The target is thioredoxin from Lachnospiraceae, a small redox protein. The binding site is a short helix and its neighbouring loops, where nonpolar side chains lie among glutamates and exposed backbone.

Target sequence: MAVRVSKTDFEEKVLKEKLPVLVDFYSDSCVACKKLAPVLGNAEDDYEDKIKVYKVNTNFDVELAEQYEVQANPTLILFKDGQAKDRKTGALKQAELNSWIEGLL

Starting minibinder, 70 residues: SERERLRREFERRLRFYMRYLMQVLQMMEENARNGGGEGPDSIPPEHLEAMLEASVRVITELVREYLAAQ

Computed backbone of the complex, before any changes:
Amino acid sequence: MAVRVSKTDFEEKVLKEKLPVLVDFYSDSCVACKKLAPVLGNAEDDYEDKIKVYKVNTNFDVELAEQYEVQANPTLILFKDGQAKDRKTGALKQAELNSWIEGLL
Amino acid sequence: SERERLRREFERRLRFYMRYLMQVLQMMEENARNGGGEGPDSIPPEHLEAMLEASVRVITELVREYLAAQ
Repeated sequence: MAVRVSKTDFEEKVLKEKLPVLVDFYSDSCVACKKLAPVLGNAEDDYEDKIKVYKVNTNFDVELAEQYEVQANPTLILFKDGQAKDRKTGALKQAELNSWIEGLL
Repeated sequence: SERERLRREFERRLRFYMRYLMQVLQMMEENARNGGGEGPDSIPPEHLEAMLEASVRVITELVREYLAAQ
């Protein structure tokens, strides 16, 4: 299960991380976010030691949502070397997520 | 002009935060219709209140920053 990060630890856990970091921007009222959660859990297990996976609650950390221009939930953003490199919006199926991750490794 | 640029940026950011505030309002309205958040899948009322406070805080700061730049 992905660990939640907030504005206070985002720099250390996401921007300073050496591995690619996948961040799930979600809200508690979002059905597609709930569908995405188990897919992300599987990816966290399957790509252990190759990526880190975190989540951000956009209703609590609205400043992070604004900073990364997250206008729809869920939005997945991949970070490499402290920079947002790519993003996907909506609930991805497992094969889509895996293909996207592997294309960025 | 610089004043026009600052105003457009302020309005863009305000609209962004207002969208998130409207989401919180919708969640609170749904909770009220469903018996005050007592179900197993409901969002606890104290979490909704904290989300509301976060949205109001960031909007308040945005307005203050804009006015200070005048």

At the start, F16, Y17 and Y20 on the binder's first helix cover a patch around target V62, A65 and E66, while its second helix lies against target N59, F60, V62 and E63. All structures and outcomes here are computed predictions, not measurements. Each variant edits the best binder so far, called the incumbent, and is compared with it.

## Tyrosine at position 13

What does R to Y at position 13, in the first helix, do? It is predicted to diminish binding. Binder R13 forms a salt bridge with target E66, which neutral tyrosine cannot replace. That loss is a plausible cause, though the variant has no reliable pose to confirm it.

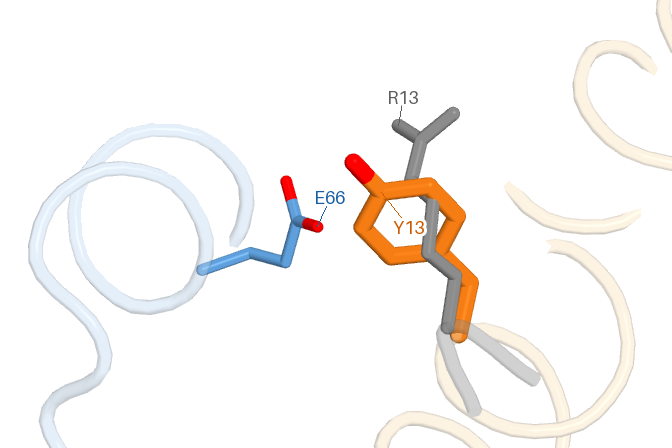
R to Y at position 13 is overlaid on the earlier pose, with the old side chain gray, the new one orange and target E66 blue. Each close-up shows one of several predicted models, with close polar atoms joined by dashes; some don't hold up in repeat predictions, and the text doesn't count them.

## Positions 20 and 27

What follows from Y to K at position 20 with M to Q at position 27? Together these first-helix edits are predicted to diminish binding. Binder Y20 rests on target T58, V62 and A65 and hydrogen-bonds to the V70 backbone, while binder M27 touches target S29. More polar replacements may spoil that packing, but their placement is uncertain and neither can be blamed alone.

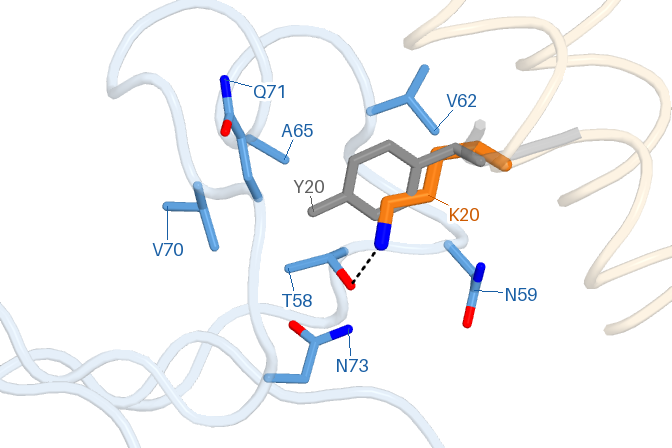
Y to K at position 20 appears among target residues including T58, V62, A65 and V70.

## Positions 13 and 17

How does R to E at position 13 fare alongside Y to H at position 17? The pair is predicted to diminish binding. Both original residues engage target E66, and binder Y17 also contacts target V62. Glutamate could turn attraction into repulsion, and histidine may fall short of tyrosine's reach. With no dependable pose, either or both could be responsible.

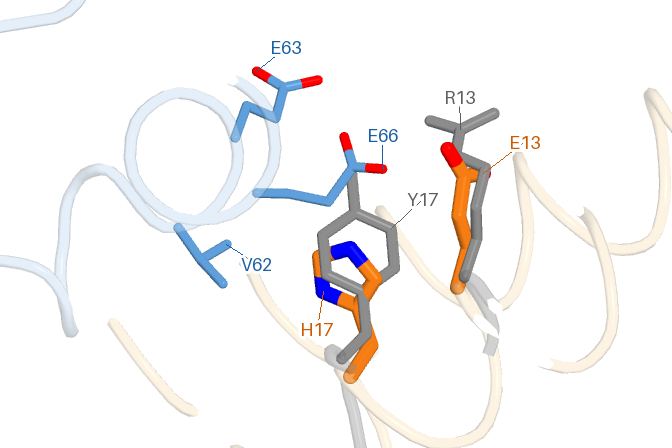
R to E at position 13 and Y to H at position 17 are overlaid on the earlier pose near target V62, E63 and E66.

## Leucine at position 13

And R to L at position 13? This is predicted to diminish binding, and leucine's contacts cannot be established. Aromatic and aliphatic replacements have now fared alike, suggesting that the starting design benefits from a positive charge facing target E66.

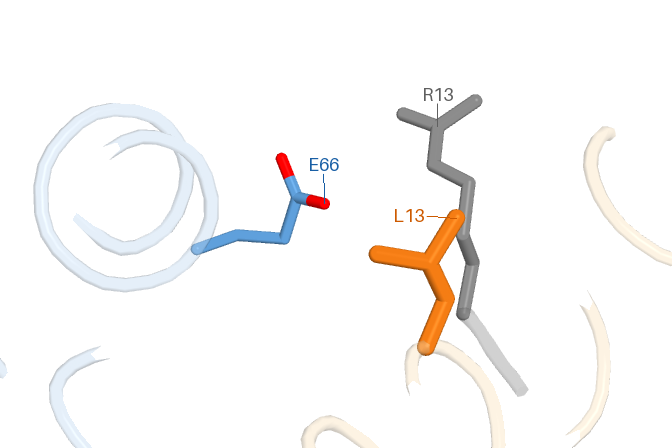
R to L at position 13 is shown beside target E66.

## Glutamate at position 12

What happens one residue earlier, with R to E at position 12? The edit is predicted to diminish binding, so the starting design remains the incumbent. Binder R12 only grazes target E66 and E69, but charges act at a distance. Glutamate may be repelled by this acidic edge, an inference the uncertain pose cannot verify.

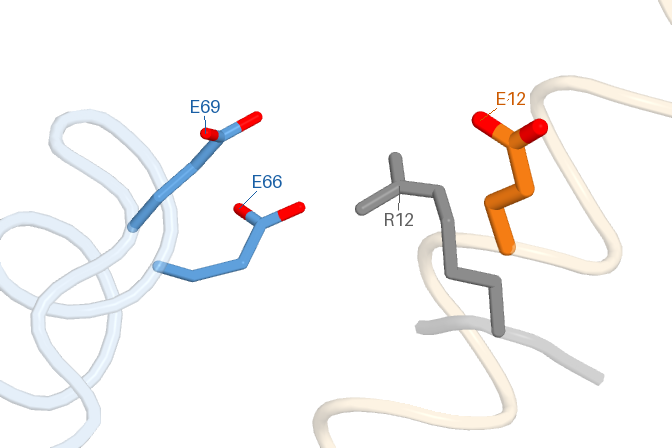
R to E at position 12 is drawn with target E66 and E69.

## Leucine at position 20

What comes of Y to L at position 20? It is predicted to boost binding greatly, and the variant becomes the incumbent. Leucine keeps the contact with target V62 but gives up tyrosine's packing against T58 and A65 and its hydrogen bond to the V70 backbone. Those losses alone do not explain the gain. Perhaps a compact nonpolar side chain seats the helix better than a bulky ring, without the charge that lysine brought.

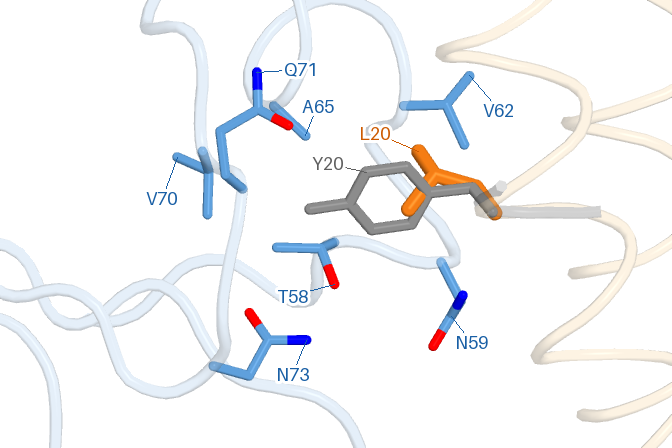
Y to L at position 20 appears among target residues including T58, V62, A65 and V70.

## Arginine at position 47

In the second helix, what does H to R at position 47 do? It is predicted to boost binding and is carried forward with L20. Histidine leans against target F60, whereas the longer arginine hydrogen-bonds to that residue's backbone. The binder also shifts: its R13 moves from target E66 to Q71, and its F16 leaves target A65 and E66 to gain packing against Q71 and A72. The benefit may come from the new bond, the new seating or both.

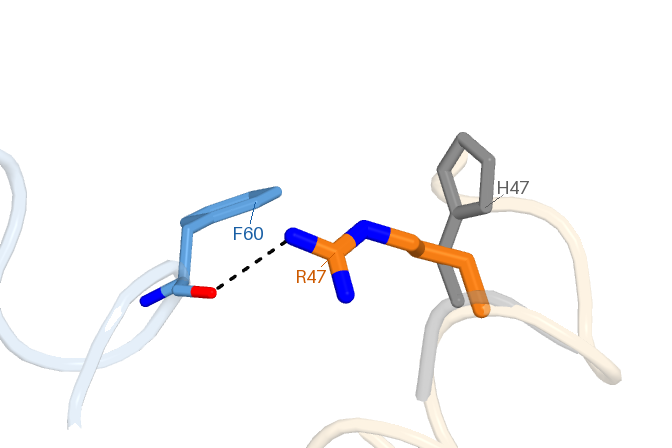
H to R at position 47 is shown at target F60, with the old binder overlaid on the new pose.

## Positions 16 and 43

What if F to Q at position 16 accompanies I to F at position 43? The combination is predicted to diminish binding sharply. Binder F16 now lies along target V70, Q71, A72 and N73, and I43, in the binder's loop, touches target F60. Losing one aromatic ring could open a gap and adding the other could cause crowding, but the new contacts are unclear and the effects cannot be separated.

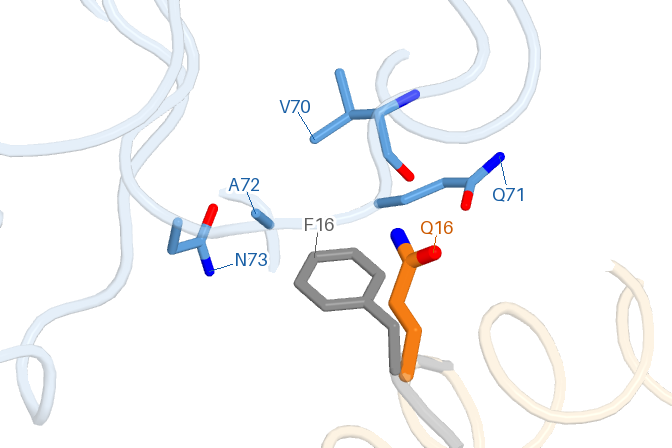
F to Q at position 16 is overlaid on the earlier pose beside target V70, Q71, A72 and N73.

## Glutamine at position 27

How does M to Q at position 27 behave alone? It is predicted to diminish binding greatly. The incumbent's methionine packs against target N59, while glutamine finds no lasting contact. The side chains are similar in length, so methionine's nonpolar character probably matters, even against a polar partner.

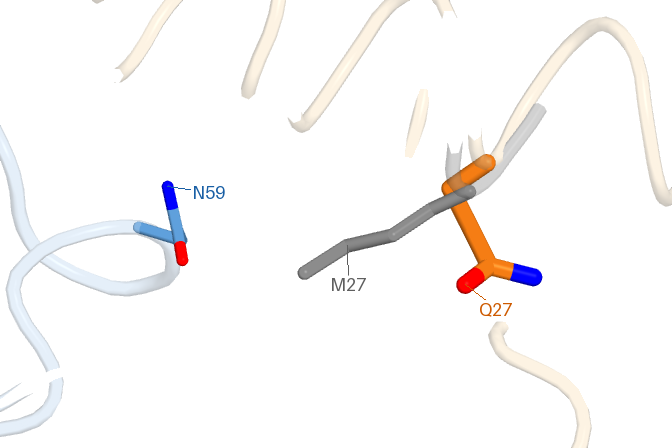
M to Q at position 27 is shown with target N59.

## Valine at position 16

What is the effect of F to V at position 16? The edit is predicted to diminish binding severely, and the variant cannot be placed with confidence. Valine is nonpolar but short, and probably cannot span target V70 through N73 as phenylalanine does.

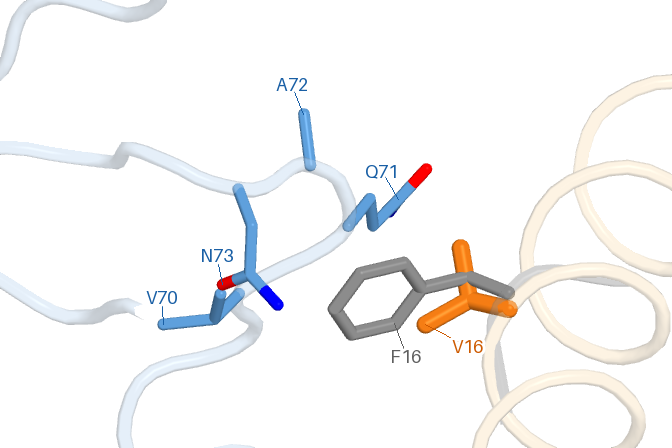
F to V at position 16 is superimposed on the earlier pose along target V70 through N73.

## Isoleucine at position 16

What about F to I at position 16? This too is predicted to diminish binding severely, again without a trustworthy pose. An extra carbon over valine makes no rescue, suggesting that the target loop from V70 to N73 prefers a broad, flat ring. Both replacements also branch close to the backbone, which can suit a helix poorly.

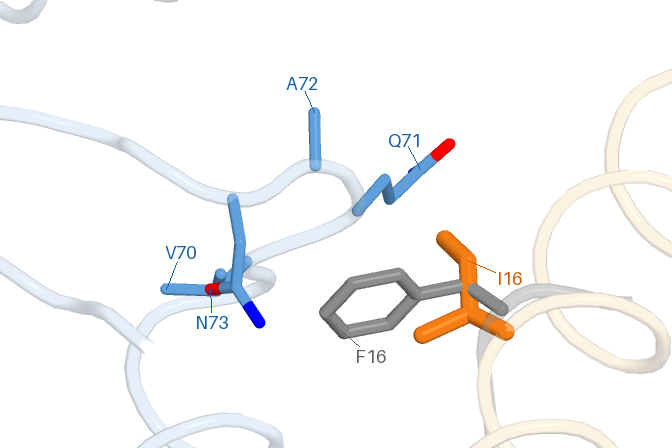
F to I at position 16 is superimposed on the earlier pose along target V70 through N73.

## Methionine at position 23

How does Q to M at position 23, in the first helix, turn out? It is predicted to diminish binding by a wide margin. Binder Q23 hydrogen-bonds to target S29 and N59, and methionine has no amide to do that job. Its own placement is unresolved, but leaving those polar partners unsatisfied is a likely cost.

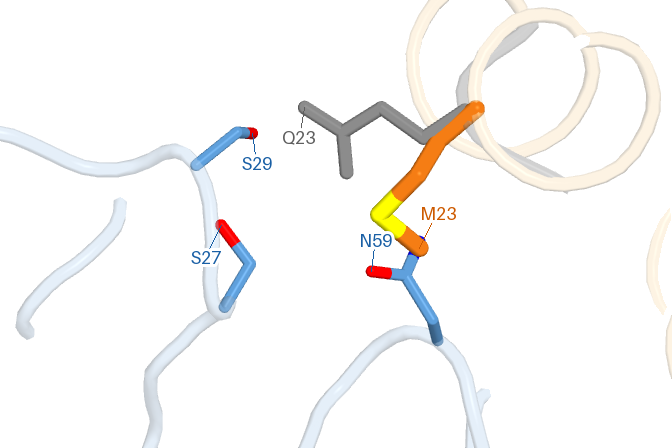
Q to M at position 23 is overlaid on the earlier pose near target S27, S29 and N59.

## Leucine at position 58

What does V to L at position 58 do in the second helix? It is predicted to diminish binding sharply. Leucine touches target V62, E63 and E66, just as valine does. Elsewhere, however, binder Y17 loses its packing and backbone hydrogen bond with target A65, and binder A54 loses touch with target E63. The larger side chain may act as a wedge, keeping its own contacts while lifting its neighbours away.

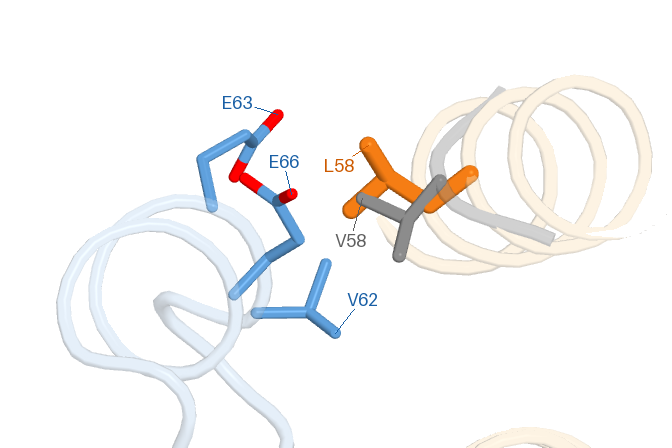
V to L at position 58 is drawn against target V62, E63 and E66.

## Lysine at position 17

What results from Y to K at position 17? The edit is predicted to diminish binding greatly. In the incumbent, Y17 covers target V62, A65 and E66 and hydrogen-bonds to the backbone of A65, E66 and V70. Lysine's contacts are uncertain, but any attraction to target E66 seems a poor trade for a rigid ring bearing a well-placed hydroxyl.

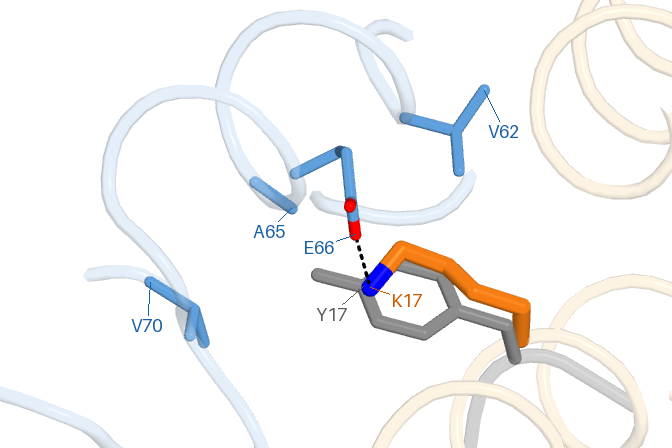
Y to K at position 17 is shown with target V62, A65, E66 and V70.

## Threonine at position 20

Where does L to T at position 20 lead? It is predicted to diminish binding substantially. In the incumbent's shifted pose, L20 contacts target T58, and its backbone hydrogen-bonds to target N59. Threonine touches target V62 instead. Binder F16 gains packing against target T58 and binder Q23 against target N59, but binder M51 loses its contact with N59. The small, polar threonine probably fills this space less well, despite the new contacts.

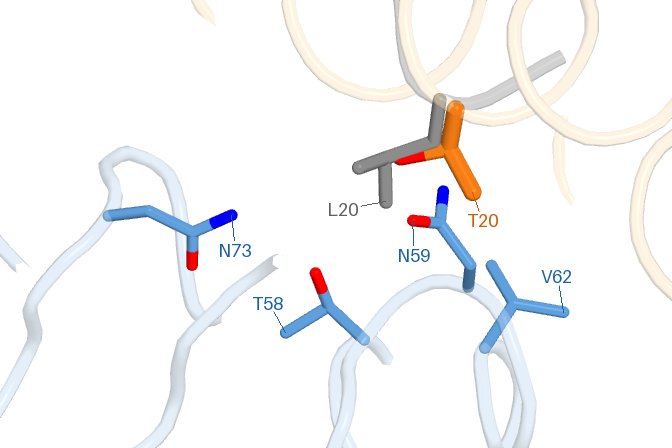
L to T at position 20 appears with target T58, N59, V62 and N73.

## Positions 23 and 50

What do Q to E at position 23 and A to Q at position 50 do together? They are predicted to boost binding, and both enter the incumbent. Binder E23 keeps the hydrogen bonds to target S29 and N59, while position 50, in the second helix, makes no persistent target contact before or after. A charged carboxylate may accept those bonds more strongly, but the unchanged partners leave the cause open, and neither edit is tested alone.

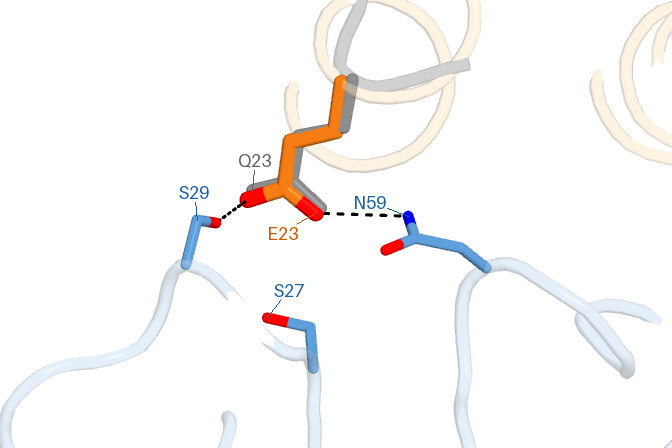
Q to E at position 23 is shown near target S27, S29 and N59.

## Positions 16 and 23

How does F to M at position 16 fare with E to K at position 23? The pair is predicted to diminish binding severely, and neither edit is kept. Methionine removes the ring lying along target V70 through N73, and lysine puts a positive hydrogen-bond donor where an acceptor met target S29 and N59. Either could hurt, and the pose is too uncertain to say more.

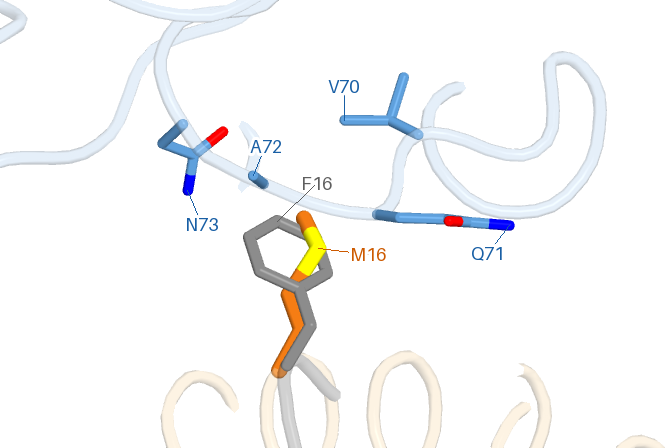
F to M at position 16 is drawn beside target V70, Q71, A72 and N73.

## What this target wants

The best design carries Y to L at position 20, Q to E at position 23, H to R at position 47 and A to Q at position 50. Together these edits are predicted to boost binding greatly over the start, with a confidently modelled interface.

Final sequence: SERERLRREFERRLRFYMRLLMEVLQMMEENARNGGGEGPDSIPPERLEQMLEASVRVITELVREYLAAQ

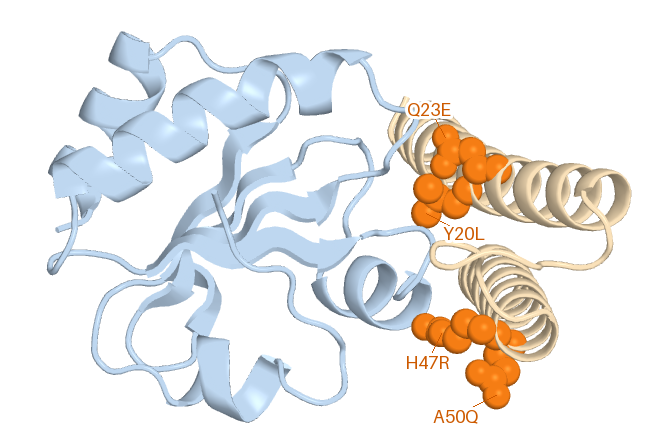
The final complex shows the target in pale blue, the binder in pale orange and the side chains that differ from the start as orange spheres.

On the binder's first helix, the predictions favor an aromatic pair: F16 along the target loop from V70 to N73, and Y17 packing against the target helix while hydrogen-bonding to backbone. They also favor a medium-sized nonpolar leucine at 20, a hydrogen-bond acceptor at 23 facing target S29 and N59, and methionine at 27 against target N59.

On the second helix, they favor arginine at 47 reaching the backbone of target F60, and a small valine at 58. Binder I43 and M51 also pack against target F60, and binder R57 forms a salt bridge with target E63, though no variant isolates their contributions.

The predictions argue against removing the rings at binder positions 16 and 17, placing tyrosine or threonine at 20, making 23 nonpolar or 27 polar, and enlarging 58. They also favor keeping the arginines at 12 and 13, although those are tested only in the starting design.